Client: The target is a DUF1878 family protein.

Target sequence: MVNTLESLTEPLIRIRLELLYTELLECHPEYNQLSAETDQYFKTLRDALPDQLQHTVFLYEDAQFSLQSILERSIYIQGFKDALQLFSELQNSSI

Starting binder: HPMTAEEKAEKLARALEEFLEEEVGGGFELSVRLDEVGFAFIYVKSPKGRELEHRYKLKPDTDVDDIIERVIFAADRMLSEE

Co-folded model of the target and the binder:
Amino acid sequence: MVNTLESLTEPLIRIRLELLYTELLECHPEYNQLSAETDQYFKTLRDALPDQLQHTVFLYEDAQFSLQSILERSIYIQGFKDALQLFSELQNSSI
Amino acid sequence: HPMTAEEKAEKLARALEEFLEEEVGGGFELSVRLDEVGFAFIYVKSPKGRELEHRYKLKPDTDVDDIIERVIFAADRMLSEE
Repeated sequence: MVNTLESLTEPLIRIRLELLYTELLECHPEYNQLSAETDQYFKTLRDALPDQLQHTVFLYEDAQFSLQSILERSIYIQGFKDALQLFSELQNSSI
Repeated sequence: HPMTAEEKAEKLARALEEFLEEEVGGGFELSVRLDEVGFAFIYVKSPKGRELEHRYKLKPDTDVDDIIERVIFAADRMLSEE
């Protein structure tokens, strides 16, 4: 079993990130459009590439999802750390 | 007769669950969540702790069988790397 704190915080981070994706689709038309275009580009490539590259195309998509998941969690955690550092500095602005 | 986003998410969840039950029996975690704008969040955790996350918008013209194929390919790969 991995760190108990990590086990508890990872599901909460996933929920928070999913809510952000919902907000992006509602509030950022460019994100919504690029997301749709990316899906269409994947299908276009898959349909155009020879059979021997079909396996690789699926691997590429899965790897892209995995990279995105890793990056967004890292950014979320770093943003939290930066906020704590900022608040710490604000509390130390005077004696 | 076009499927709703909810029907598509349910079909996707059932297909993925059937695949996982066949391949590993039990001990996996599976979540398919549909948000209010039709975005599906797919999460799988293997019995050995490997994780899979895919995300797809389920528009009225979305072919859910295409998404099922893409997700099952990833799940199958995840399981065969154990």

Consultant: All structures here are computed, and each change in binding reflects how a prediction model rates the interface rather than a measurement.

Client: What does F41→Y/L52→I/R70→Y do to the binder?

Consultant: The modelled interface deteriorates sharply, leaving no reliable placement. Originally, F41 rests against target E18 and Y21, L52 grazes target D62, and R70 forms salt bridges with target D39 and E61. Tyrosine cannot replace that charge, though any of the substitutions could be responsible.

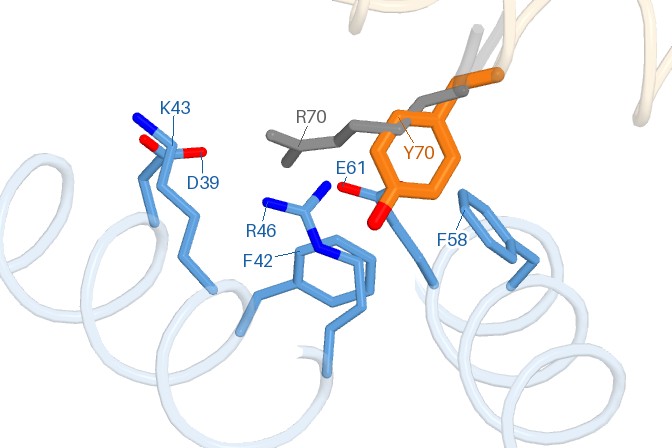
R70→Y overlaid on the earlier pose near target D39, F42, F58 and E61, with the old side chain gray, the new one orange and target residues blue. Throughout, dashed lines are the polar contacts of just the one model drawn; the text follows the consensus of the predictions, so the two can differ.

Client: What about D35→N/I67→L/R70→K?

Consultant: It is predicted to bind far worse, again without a trustworthy pose. Binder D35 normally hydrogen-bonds to target T22, while I67 has no lasting contact. Lysine keeps the charge at 70 but lacks arginine's broad, flat tip, so even conservative substitutions can be costly together.

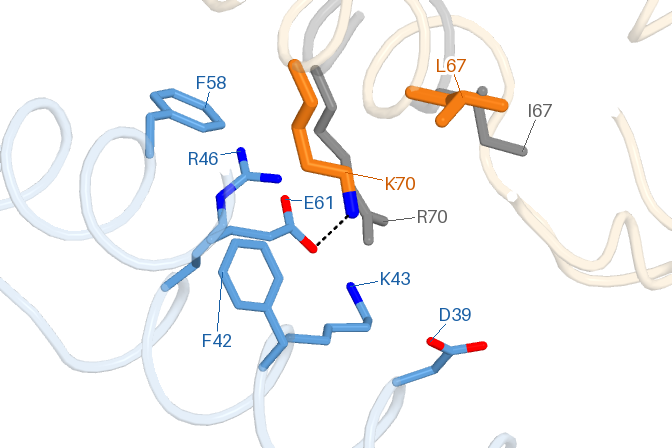
R70→K and I67→L, with target D39, F42, F58 and E61.

Client: And L52→K/R55→M/K57→Y, along the third strand?

Consultant: Computed binding falls steeply, and the docking becomes uncertain. Binder R55 lies against target Y21 and pairs with target E72, a salt bridge methionine cannot make. That is a plausible cause, since L52 and K57 only brush the target, but it isn't isolated.

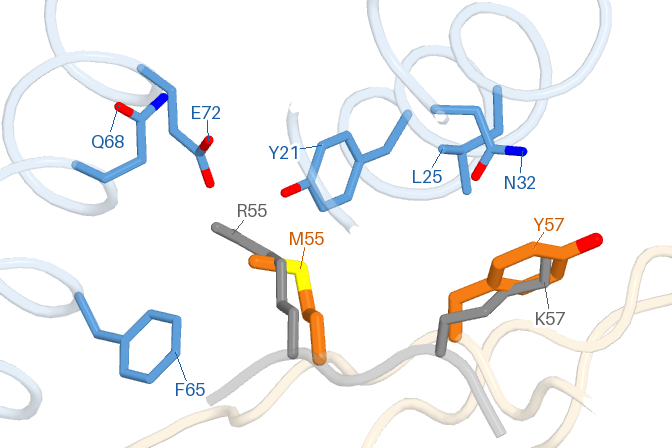
R55→M and K57→Y, with target Y21, L25, N32 and E72.

Client: How does E36→K/E53→K/K59→R fare?

Consultant: The modelled interface improves, and this variant becomes the reference. In the binder's loops, K36 turns repulsion from target E26 into a salt bridge, and R59 reaches target S35, A36 and D39, where lysine made no lasting contact. On the third strand, K53 pairs with target E10, whereas glutamate paired with target R73 but sat near E72. Better charge matching probably helps, although binder R70 loses its link to target D39.

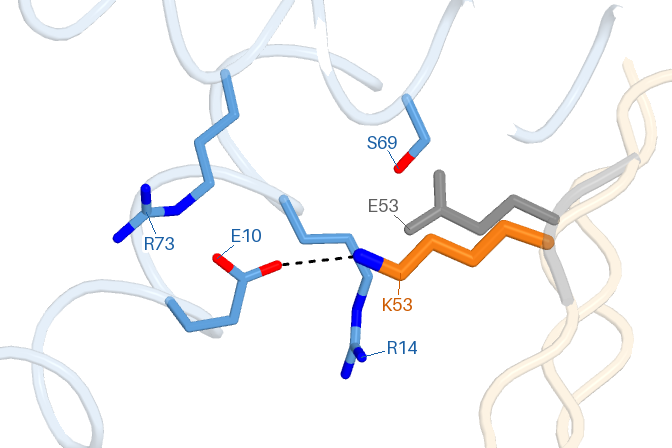
E53→K, with target E10, R14, S69 and R73.

Client: What happens with V37→S/F39→M/R70→Q?

Consultant: The modelled interaction gets weaker. Binder V37 covers target T22, L25 and E26, which serine hardly reaches. M39 keeps target L25 but loses Y21, and Q70 trades the salt bridge with target E61 for a hydrogen bond to F58's backbone. Lost packing and lost charge may both contribute.

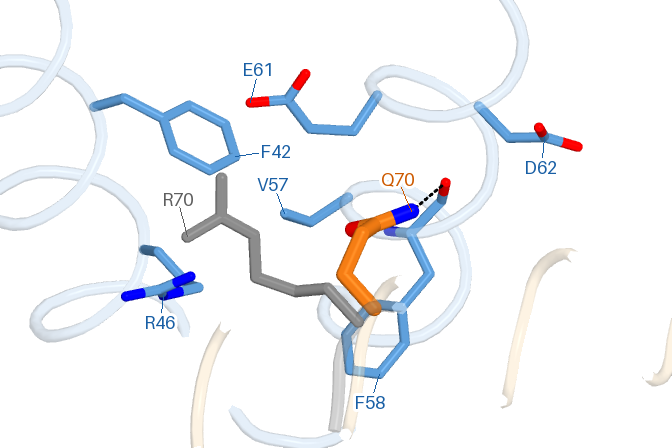
R70→Q, with target F42, R46, F58 and E61.

Client: And D35→V alone?

Consultant: It is expected to reduce affinity greatly. Valine, on the first strand, cannot keep aspartate's hydrogen bond to target T22 and touches target E18 instead. Nearby binder V37 also loses its packing, suggesting that the aspartate holds this loop against the target.

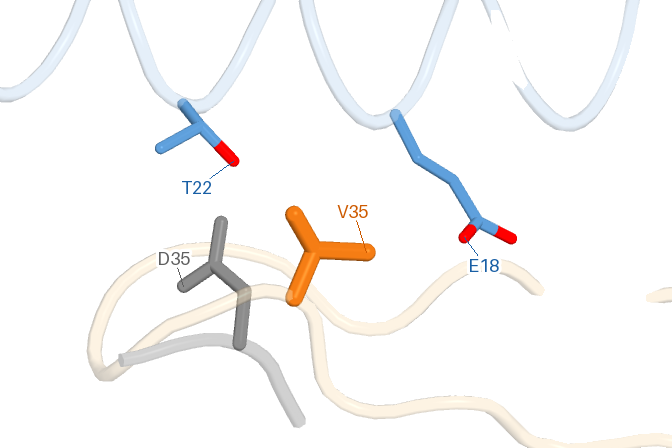
D35→V, with target E18 and T22.

Client: What about K57→V?

Consultant: Computed binding goes up, so the reference now includes V57. Both side chains touch target L25, but valine is nonpolar and favors strands, which probably suits this spot. Binder F39 also gains contact with target Y31, and binder R59 with target N32.

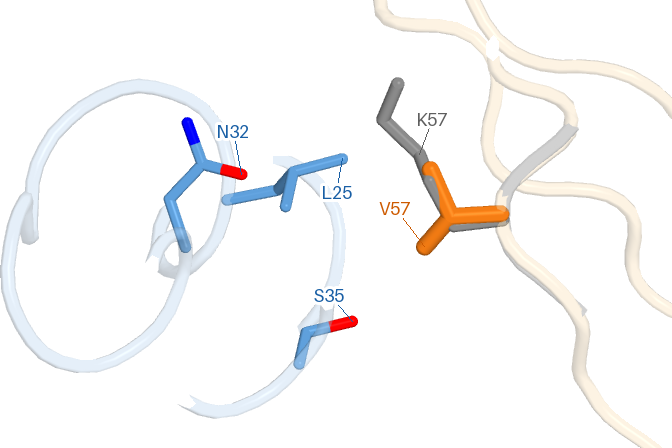
K57→V, with target L25, N32 and S35.

Client: How about F39→I/E51→V/L79→I?

Consultant: This variant is predicted to bind better and becomes the reference. On the second strand, I39 retains target Y21 and L25 but gives up Y31. Positions 51 and 79 have no stable target contact before or after. Binder K53 switches from target E10 to S69, and binder R55 loses target F65 and E72. These contacts don't readily explain the gain.

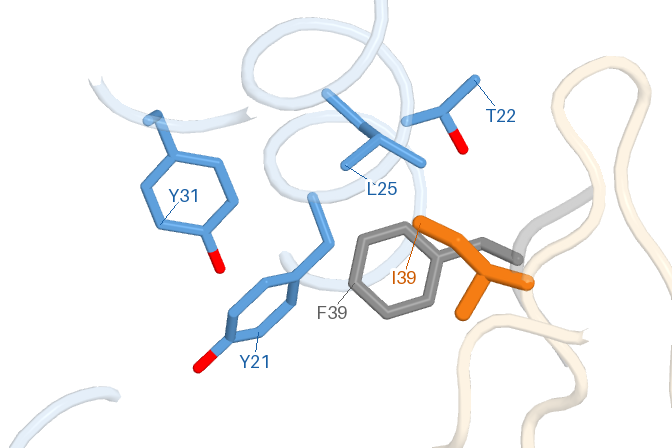
F39→I, with target Y21, T22, L25 and Y31.

Client: What does H54→R/I72→V/A74→S do?

Consultant: The modelled interface is about as good as before, so the reference stays. Binder R54 adds a salt bridge to target D62 and a hydrogen bond to S66. Binder S74 hydrogen-bonds to target D62 where alanine simply packed, and position 72 remains out of contact. Losses elsewhere, including binder R59's bridge to target D39, may offset these additions.

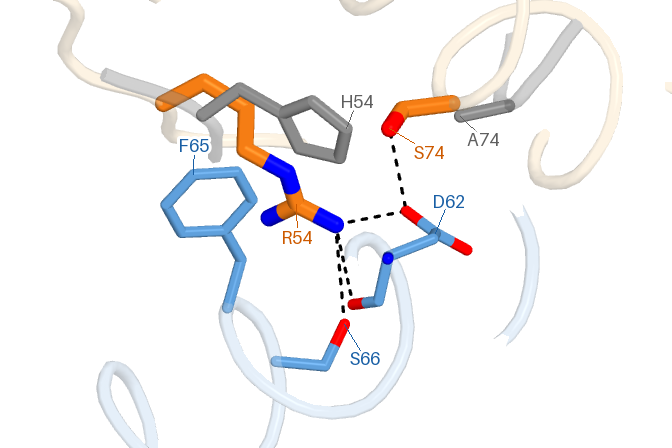
H54→R and A74→S, with target D62, F65 and S66.

Client: And F41→V/R55→Y/R70→E?

Consultant: The modelled interaction gets much weaker, with no dependable pose. Valine shrinks the side chain covering target E18 and Y21, tyrosine replaces an arginine hydrogen-bonded to target Y21 and Q68, and glutamate puts negative charge where R70 paired with target E61. Each is a plausible liability.

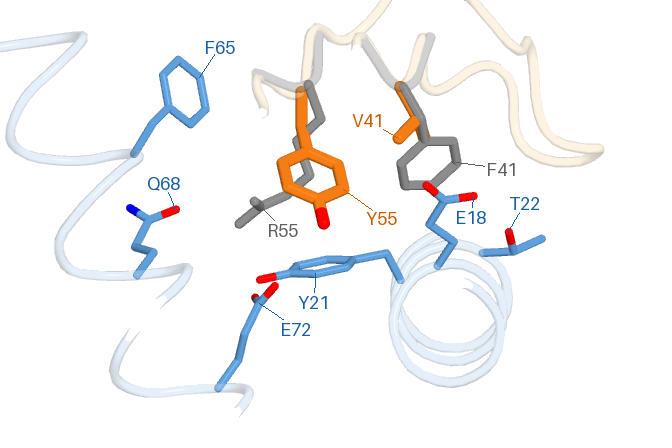
R55→Y and F41→V overlaid on the earlier pose, with target E18, Y21, F65 and Q68.

Client: What about R55→F/V57→S/R59→K?

Consultant: Computed binding goes down. Binder F55 lies against target Y21, F65 and Q68 but cannot make arginine's hydrogen bonds. S57 only skims target L25, and K59 loses target S35 and D39. The added aromatic packing apparently fails to cover those losses.

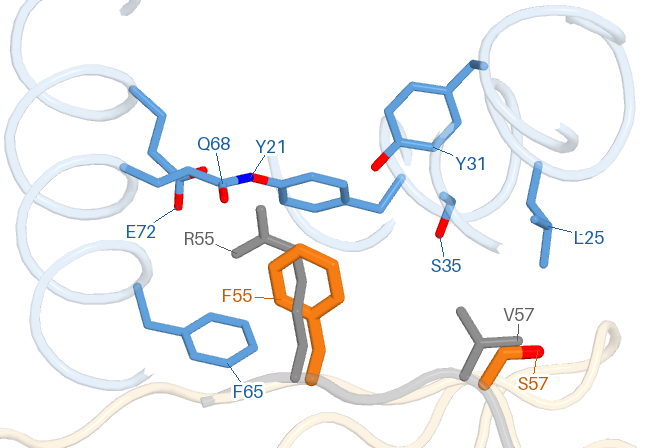
R55→F and V57→S, with target Y21, L25, F65 and Q68.

Client: And E18→A in the binder's first helix?

Consultant: Predicted affinity is essentially unchanged, and the substitution isn't kept. Neither side chain makes steady contact with the target.

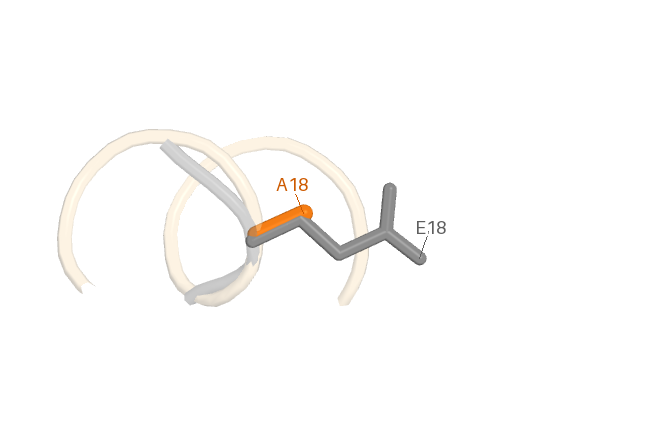
Binder E18→A, with no target residue near enough to draw.

Client: How does Y43→Q/R55→Y/V57→F fare?

Consultant: It is predicted to bind much worse. Yet Q43 keeps contact with target R14 and adds a hydrogen bond, while F57 still touches target L25. Y55 loses the hydrogen bond to target Y21 but retains one to Q68 and gains F65. The contacts leave so large a drop unexplained.

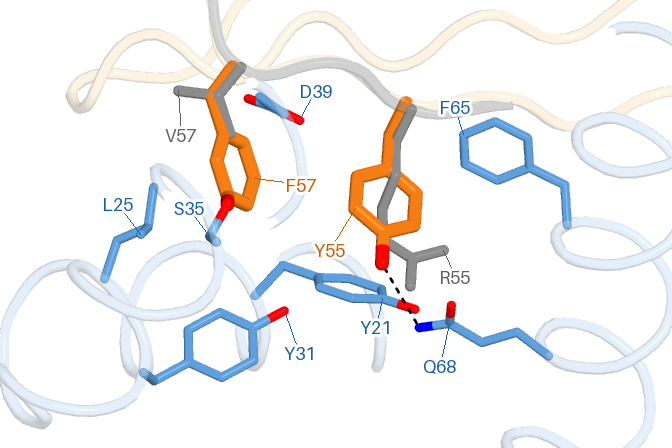
R55→Y and V57→F, with target Y21, L25, F65 and Q68.

Client: What happens with V37→L/K53→E/R77→E?

Consultant: The modelled interface deteriorates. L37 keeps valine's partners, E53 adds a salt bridge to target R73, and E77 stays against target L59 while hydrogen-bonding to H55. However, binder R55 trades its hydrogen bonds for a bridge to target E72, and binder V57 leaves target L25. The third strand may sit less well.

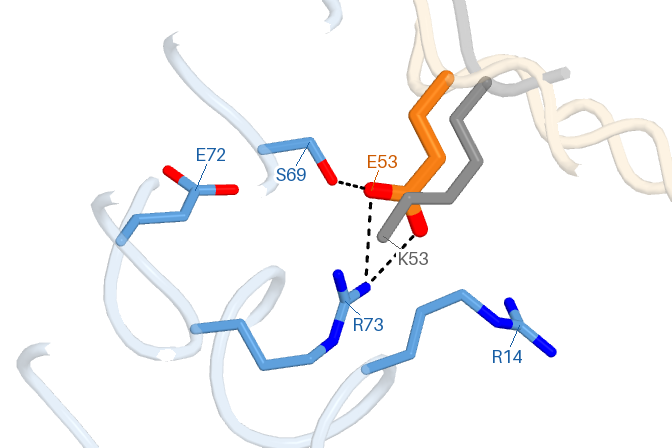
K53→E, with target S69, E72 and R73.

Client: And V37→L/D66→N/A74→M?

Consultant: A large reduction in affinity is expected. L37 again keeps the same partners, but neutral N66, in the second helix, loses the salt bridge to target R46. M74 spreads from target D62 onto E61 and F65, while binder H54 loses its hold on D62. Crowding and lost charge pairing are both possible causes.

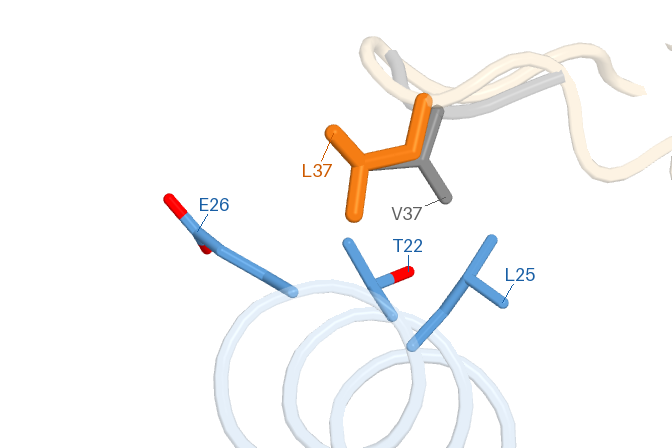
V37→L, with target T22, L25 and E26.

Client: What about A75→I?

Consultant: Computed binding holds about level, so the reference stands. Unlike its neighbor at 74, this helix position has no persistent target contact with either side chain.

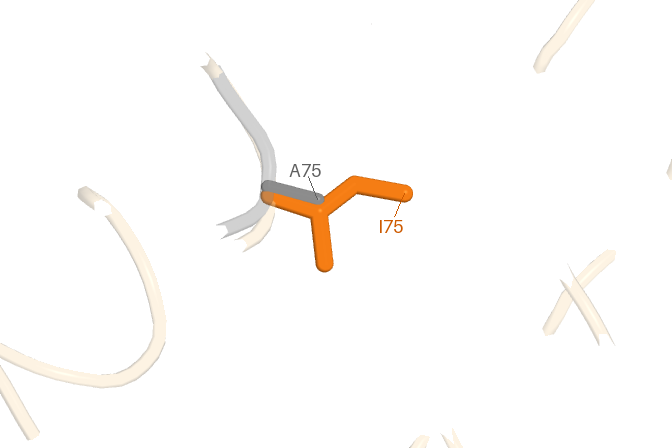
A75→I, with no target residue within drawing range.

Client: And F41→M?

Consultant: The modelled interaction gets far weaker. Methionine still touches target E18 but loses Y21, and binder H54 packs less against target D62. Since this substitution comes alone, phenylalanine's rigid ring appears to supply packing that a flexible nonpolar chain cannot.

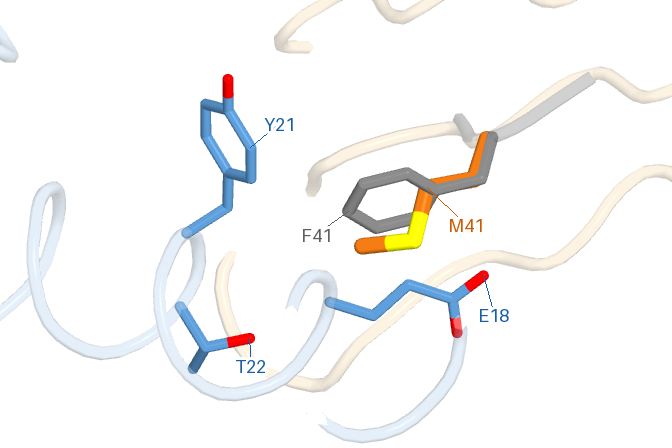
F41→M, with target E18, Y21 and T22.

Client: Which design comes out best overall?

Consultant: The one carrying E36→K/F39→I/E51→V/E53→K/K57→V/K59→R/L79→I. It has a confidently modelled interface and is predicted to bind far better than the starting binder.

Its sequence: HPMTAEEKAEKLARALEEFLEEEVGGGFELSVRLDKVGIAFIYVKSPKGRVLKHRYVLRPDTDVDDIIERVIFAADRMISEE

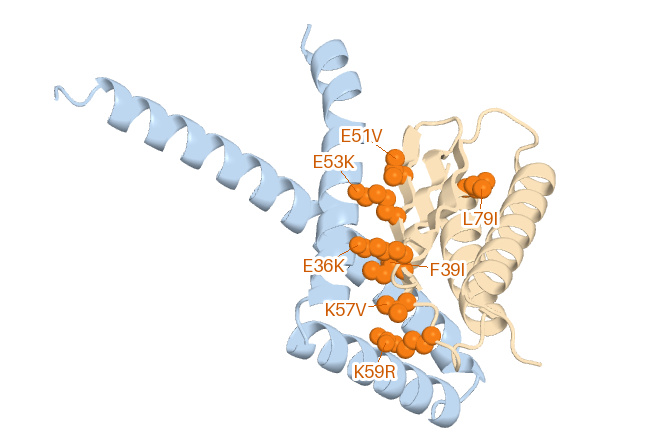
The final complex, with the target pale blue, the binder pale orange and side chains that differ from the start as orange spheres.

Client: So what does this target want from a binder?

Consultant: The predictions favor nonpolar cover for target Y21 and L25, with polar partners around it. Single substitutions give the clearest evidence: phenylalanine at binder 41 against target Y21, aspartate at 35 for target T22, and valine rather than lysine at 57 against target L25. Binder V37 and I39 complete that cover, while F73 rests on target H55, F58 and L59.

Grouped substitutions suggest, less firmly, positive side chains at binder 36, 59 and 70 for target E26, D39 and E61, and aspartate at 66 for target R46. They also favor arginine at binder 55 for target Y21 and Q68, and a small residue at 74 beside target D62.

The predictions argue against removing the ring at binder 41 or making 35 nonpolar. Every variant replacing R55 or R70 also fares worse in the model, though always with other changes. Extra contacts alone are no guarantee of stronger predicted binding.